Student: How can a helical minibinder grip a site where greasy strands lie beside loops rich in acidic residues? The target is an outer membrane protein beta-barrel domain-containing protein.

Target: MLADNVIMLKKTHLSLLLGLTLATPALANNFNYNFLEFRTAMNPESGGVEFSTYFTDNSHFIARIDSQLDSDWDIAGGIGFNGPINQFADVYGQMLVHNIRMPKELGGEKDTQLEFNLGARAWLTNQVEGHLRLGRLDDHSVFIAGVRFHSTDQLSLSAEARNAGVWGPQVGMGVRFQF

Starting binder: SGREILRKIAEILFVIYKALFLQHLKEVEEQIKKVEKDDGDEEEKVELAQQIVVLIVLAIMLLILVIQIIAMKLGKYDPYKYLRKWKNSKKGKK

Folding the sequences together gives this model.
Amino acid sequence: MLADNVIMLKKTHLSLLLGLTLATPALANNFNYNFLEFRTAMNPESGGVEFSTYFTDNSHFIARIDSQLDSDWDIAGGIGFNGPINQFADVYGQMLVHNIRMPKELGGEKDTQLEFNLGARAWLTNQVEGHLRLGRLDDHSVFIAGVRFHSTDQLSLSAEARNAGVWGPQVGMGVRFQF
Amino acid sequence: SGREILRKIAEILFVIYKALFLQHLKEVEEQIKKVEKDDGDEEEKVELAQQIVVLIVLAIMLLILVIQIIAMKLGKYDPYKYLRKWKNSKKGKK
Repeated sequence: MLADNVIMLKKTHLSLLLGLTLATPALANNFNYNFLEFRTAMNPESGGVEFSTYFTDNSHFIARIDSQLDSDWDIAGGIGFNGPINQFADVYGQMLVHNIRMPKELGGEKDTQLEFNLGARAWLTNQVEGHLRLGRLDDHSVFIAGVRFHSTDQLSLSAEARNAGVWGPQVGMGVRFQF
Repeated sequence: SGREILRKIAEILFVIYKALFLQHLKEVEEQIKKVEKDDGDEEEKVELAQQIVVLIVLAIMLLILVIQIIAMKLGKYDPYKYLRKWKNSKKGKK
């Protein structure tokens, strides 16, 4: 006699999967989501690398690493969706999993956290992009606001007010190579 | 040290930002001459105004980066200020 027991694995991850069915907009994306970015920030000092690449025209993969290079890290990966809202602007949303390690001086503990965000990118001029991101990393707010100067089709520079991790509000500068 | 490495990275970034600022400054200078030569062409004036906005943005970016490099050299930041707050709020004091 076999048991009729069904081992049910309940999945509570349904919310963001529904976003993958967004209708294809009539407009093309105004911005590129294939890129590699290097950044540095202050207060406190930190550095980071970010990689993004398309899955489809309207969805992308993100990987991020940020650290003070002081036995700490914030490593994140996830997916997002993106699309234009008009001829000057895109909106996007992302879900990331972070693995965060405190410096040894603060105990060296690791923690896994989820980030959900929404953002917008808009042309302010033909070479200057404005950027805003709002979201949550576990119990903390995510906020980024900044500008990006596109020197060429592939190379851009950014300046941002950032509260995107465990270090609180920072001022960040970056160089992005898009492909 | 991690701080020294981060400072060197910021200095490399400064070299890149400076090079691009100087390149754009040259482009603005050339556009000014073009506007003067063509006696008030509206499209050239609009393009000059846009290039000046970009130059101002780049100048502000350079200033911020200089301030960051100086702050890193002076070493006045508490690198753990917000990490302590975040750690305490997450797990209490355990």

Tutor: It has to cover nonpolar surface while finding partners for any polar groups it buries. All structures and outcomes here are computed, not measured.

Student: Step one is Q50H/A71H. Binder Q50 grazes target N126, and A71 grazes target E45. What happens?

Tutor: Computed binding holds steady, so the start remains the running best. H50 rests against target Q127 and H71 hydrogen-bonds to E45, without evident benefit.

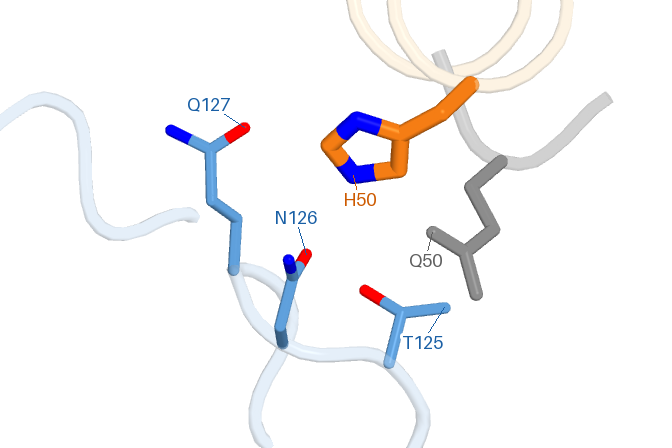
Q50H near target T125, N126 and Q127, with the old side chain gray, the new orange and target residues blue. The close-ups each come from a single predicted structure, whose polar contacts are dashed; the text goes by what most predictions agree on, which may be fewer bonds.

Student: And L13I/I64V? Binder L13 touches M173 and V175 on a target strand, and I64 also meets M173.

Tutor: It ranks about the same and is set aside. I13 trades target M173 for T40, while V64 keeps M173. These similar side chains probably cover comparable surface.

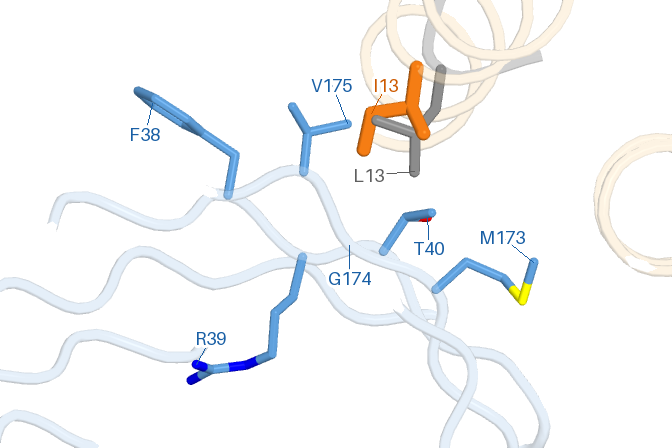
L13I beside target T40, M173 and V175.

Student: What about L13F alone, at that same spot over target M173 and V175?

Tutor: It is predicted to strengthen binding greatly and becomes the running best. F13 keeps both contacts and adds target F38, R39, T40 and G174. The broad ring likely bridges the strands, using the room glycine leaves.

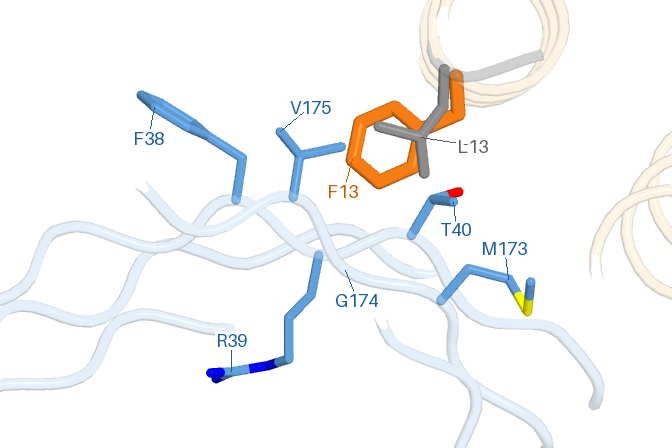
L13F among target F38, T40, M173, G174 and V175.

Student: Next is L58F/M72R, in helix 2. Binder L58 lies against target F149, and M72 against target E45.

Tutor: Computed binding goes down sharply. F58 keeps F149 and R72 forms a salt bridge with E45, but binder M61 loses target V147 and L157, and binder Q68 loses its hydrogen bond to target T40. The larger residues may displace the helix.

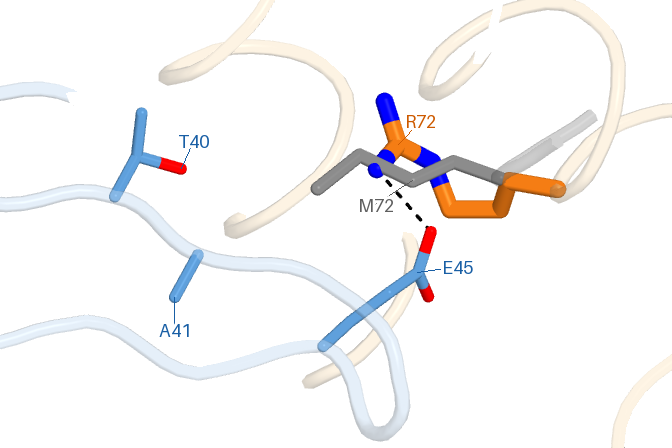
M72R with target T40, A41 and E45.

Student: What does K94Q do? The binder's terminal lysine has no lasting target contact.

Tutor: The ranking hardly moves. Q94 finds no partner either, presumably because it lies outside the interface.

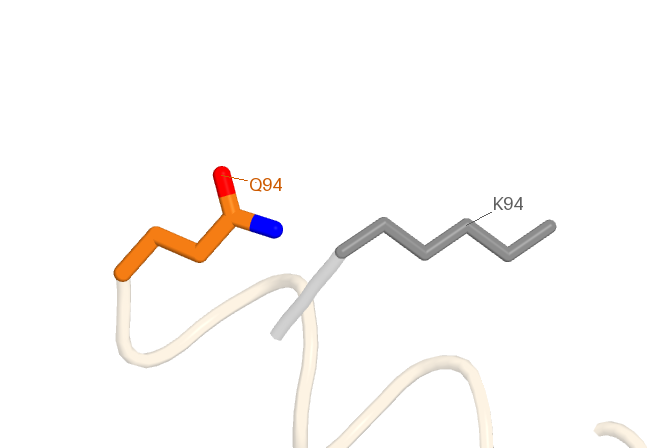
K94Q, with the old binder overlaid on the new pose and no target residue close enough to draw.

Student: And F13Y, where the binder's ring spans target F38 to T40 and M173 to V175?

Tutor: That is expected to reduce affinity, so F13 stays. Y13 hydrogen-bonds to the backbone of target F38 and R39 but no longer packs against F38. Burying the hydroxyl may cost more than those bonds repay.

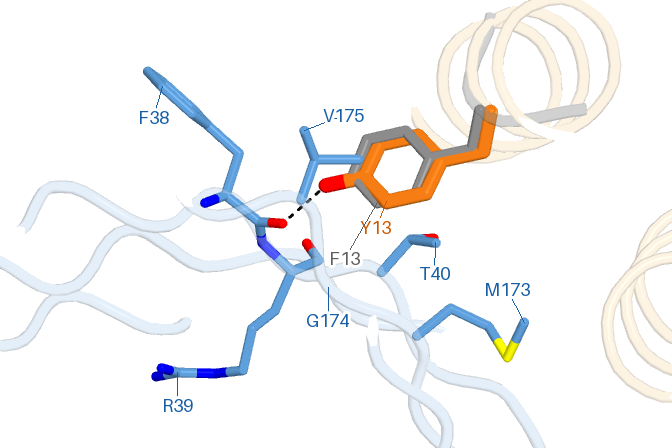
F13Y beside target F38, R39, T40 and M173.

Student: Consider I9L/Q68D. Binder I9 brushes target T40. Binder Q68 hydrogen-bonds to target T40 and the A41 backbone, and touches A41 and M42.

Tutor: The pair ranks worse. L9 settles against T40, but D68 loses both hydrogen bonds and brings negative charge near target E45. Aspartate is the likelier cause, though it isn't isolated.

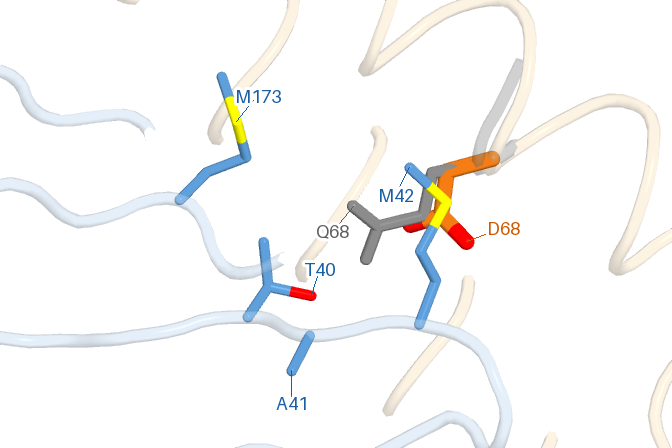
Binder Q68D near target T40, A41 and M42.

Student: How about L20W/I67Y? Binder L20 contacts target L157, while I67 skims target M42.

Tutor: It is predicted to weaken binding greatly. W20 reaches target S151, L155 and L157, and Y67 lies against M42. These added contacts don't explain the drop.

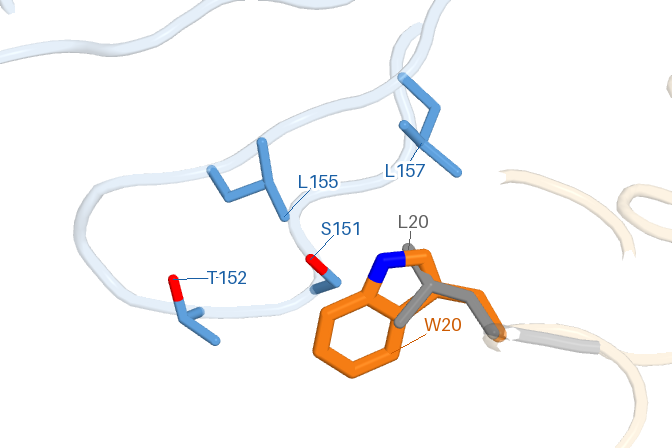
L20W with target S151, L155 and L157.

Student: And R3G/K93N? Binder R3 forms a salt bridge with target E45, and K93 has no stable partner.

Tutor: Predicted binding is essentially unchanged, and neither change is kept. G3 gives up the bridge and N93 only grazes target D139, suggesting that this bridge contributes little.

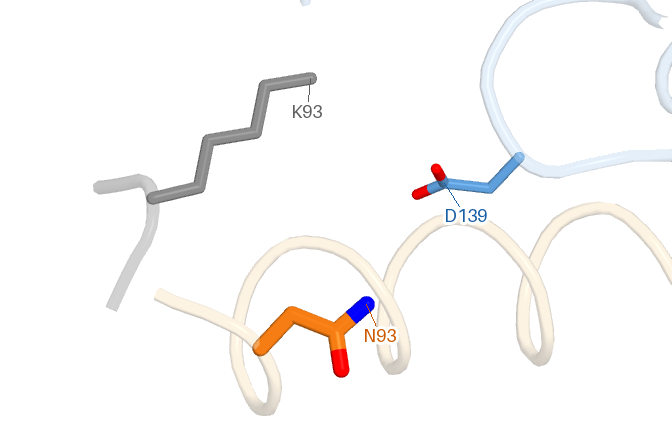
K93N near target D139, with the old binder overlaid on the new pose.

Student: Then comes Y17L/L83I. Binder Y17 touches target L157 and M173 and hydrogen-bonds to the S158 and G174 backbone. Binder L83 sits among target loop residues P103, L106, V166 and W167.

Tutor: Computed binding goes down. I83 keeps its neighbours, adding target M102 and a backbone hydrogen bond with V166, whereas L17 retains only L157. Losing tyrosine's bonds to the strands is a plausible cause.

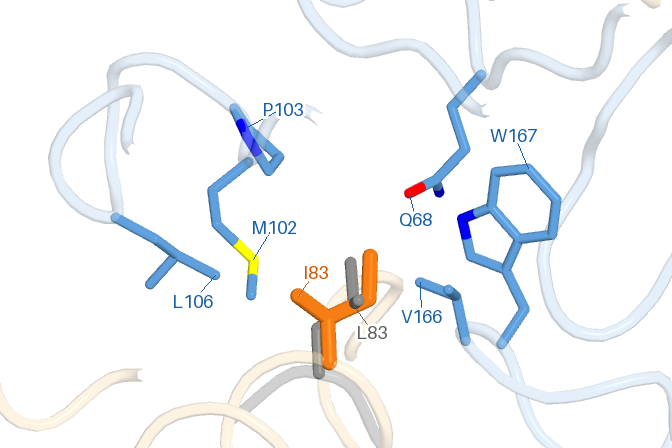
L83I among target M102, P103, L106, V166 and W167.

Student: What of G2Y/M72H? Binder G2 scarcely reaches target L69, and M72 rests on target E45.

Tutor: It ranks far worse, so the running best still carries only L13F. Y2 packs against L69 and H72 still meets E45, leaving the loss unexplained. Both steps replacing M72 fare badly, but each includes another change.

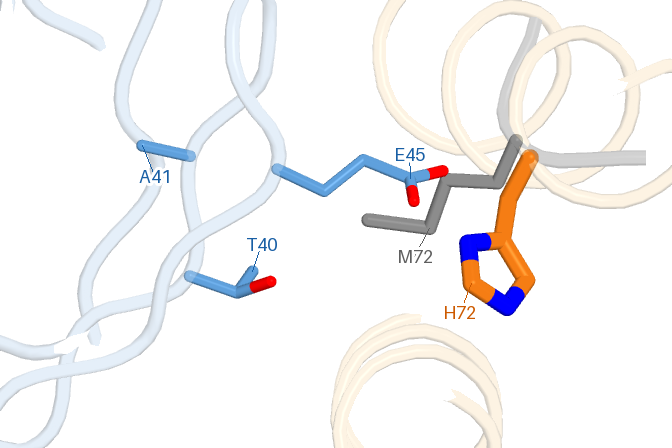
M72H near target T40, A41 and E45.

Student: And L20H/Q68M? Binder L20 touches target L157, and binder Q68 has its hydrogen bonds to target T40 and A41.

Tutor: This is expected to enhance affinity, and both changes carry forward. H20 keeps L157 and hydrogen-bonds to target S151. M68 spreads over target T40, A41, M42, V171 and M173, while binder A71, M72 and Y77 gain contact with M42. Wider packing may outweigh the lost bonds, though either change could be responsible.

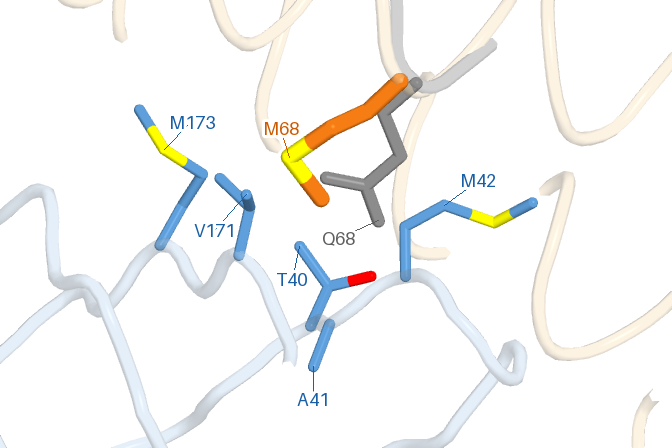
Binder Q68M among target T40, A41, M42, V171 and M173.

Student: How does V54G/P79K fare? Binder V54 leans on target F149. P79, in a binder loop, hydrogen-bonds through its backbone to target Q68.

Tutor: Computed binding goes up, giving a new running best. K79 keeps the backbone bond and adds a salt bridge to target D70, while G54 hardly reaches F149. The charge pair may help, or glycine may let the helices settle, since binder H20 now packs against target S151 and L155.

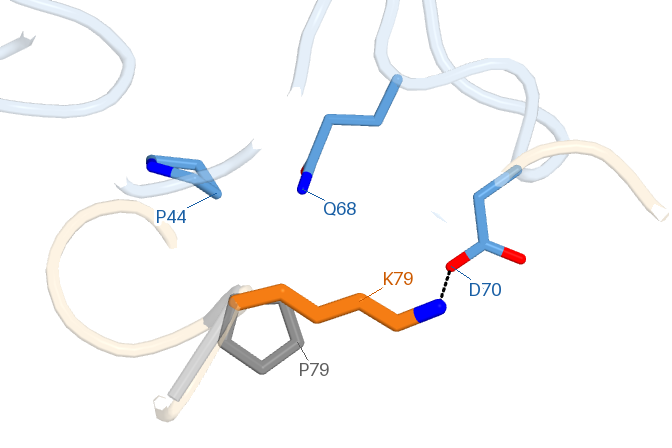
P79K with target P44, Q68 and D70.

Student: What about F13A/H20V? Binder F13 covers its patch around target G174, and H20 meets target S151, L155 and L157.

Tutor: It ranks level with the running best, which stays. A13 merely brushes target T40, and V20 touches target F149, S151 and L157 without the hydrogen bond. Given phenylalanine's earlier effect, the contacts don't explain this. Valine might compensate, or the ring might matter less in this background.

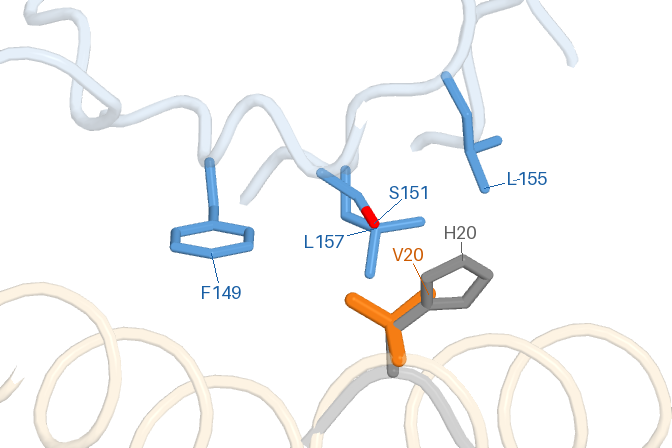
H20V beside target F149, S151, L155 and L157.

Student: And R3L/G54Y? Binder R3 pairs with target E45, and G54 lightly contacts target V128 and F149.

Tutor: Together they are predicted to weaken binding and are dropped. L3 touches E45 without a salt bridge. Y54 contacts target T125, Q127, V128 and F149, but binder E47 and Q50 lose hydrogen bonds to target N126. The ring may push that loop away.

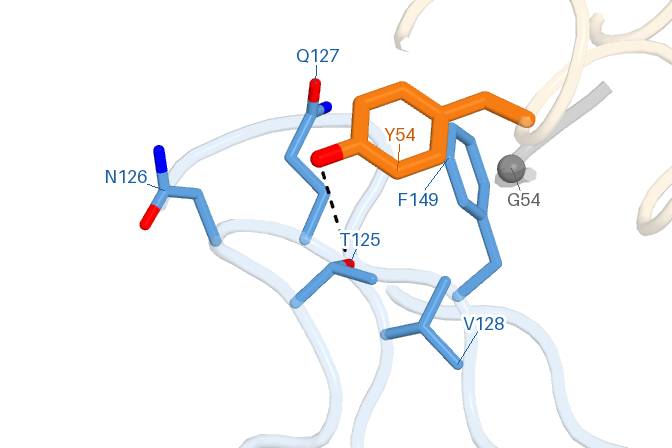
G54Y near target T125, N126, Q127, V128 and F149.

Student: What happens with A71S/K79Q? Binder A71 touches target M42, and K79 engages target Q68 and D70.

Tutor: Expected affinity stays about the same, so neither is kept. S71 retains M42, while Q79 only skims target P44, Q68 and D70. The D70 salt bridge therefore seems dispensable.

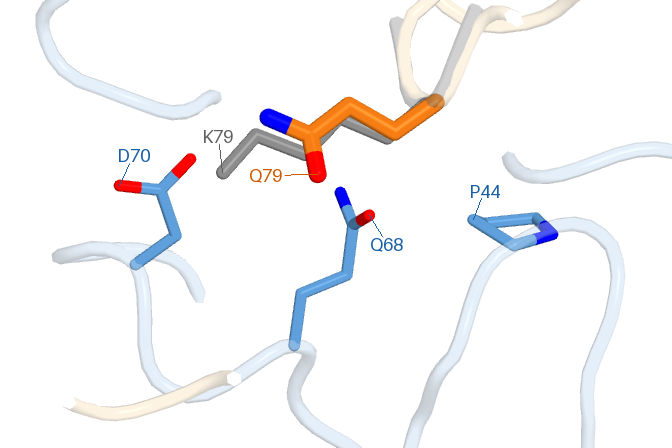
K79Q beside target P44, Q68 and D70.

Student: Which design ranks best overall?

Tutor: The one carrying L13F/L20H/V54G/Q68M/P79K. It ranks far better than the start, and its interface is predicted with confidence.

Its sequence: SGREILRKIAEIFFVIYKAHFLQHLKEVEEQIKKVEKDDGDEEEKVELAQQIVGLIVLAIMLLILVIMIIAMKLGKYDKYKYLRKWKNSKKGKK

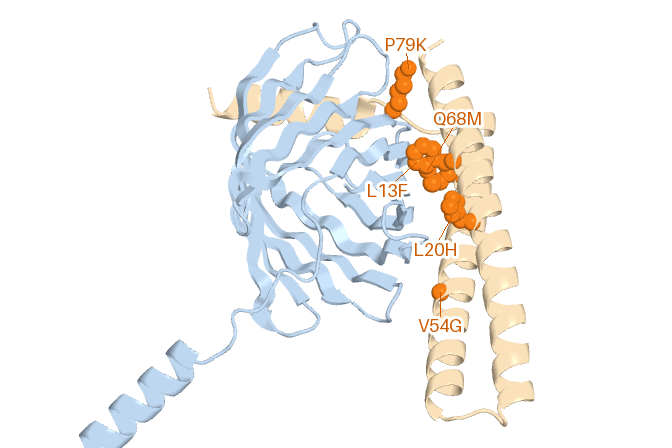
The final complex, with the target pale blue, the binder pale orange and side chains that differ from the start as orange spheres.

Student: So what does this target want from a binder?

Tutor: The predictions favor nonpolar coverage of the strands, with well-placed hydrogen bonds. Binder F13 gives the only gain traced to a single change, although alanine is tolerated later alongside V20. Tyrosine at binder position 17 supplies packing and bonds to the target backbone, and M61 covers the neighbouring surface. Binder M68 with H20, and G54 with K79, are favored as pairs. Binder Y80, Y82, L83 and W86 lay large side chains on the target loops, though none is tested alone.

The predictions disfavor tyrosine in place of binder F13. With less certainty, because the changes come paired, they argue against aspartate at 68, replacing Y17 or M72, and bulky aromatics at 2, 20, 54, 58 or 67. Individual salt bridges to the acidic loops appear to matter little, and extra contacts alone do not ensure stronger predicted binding.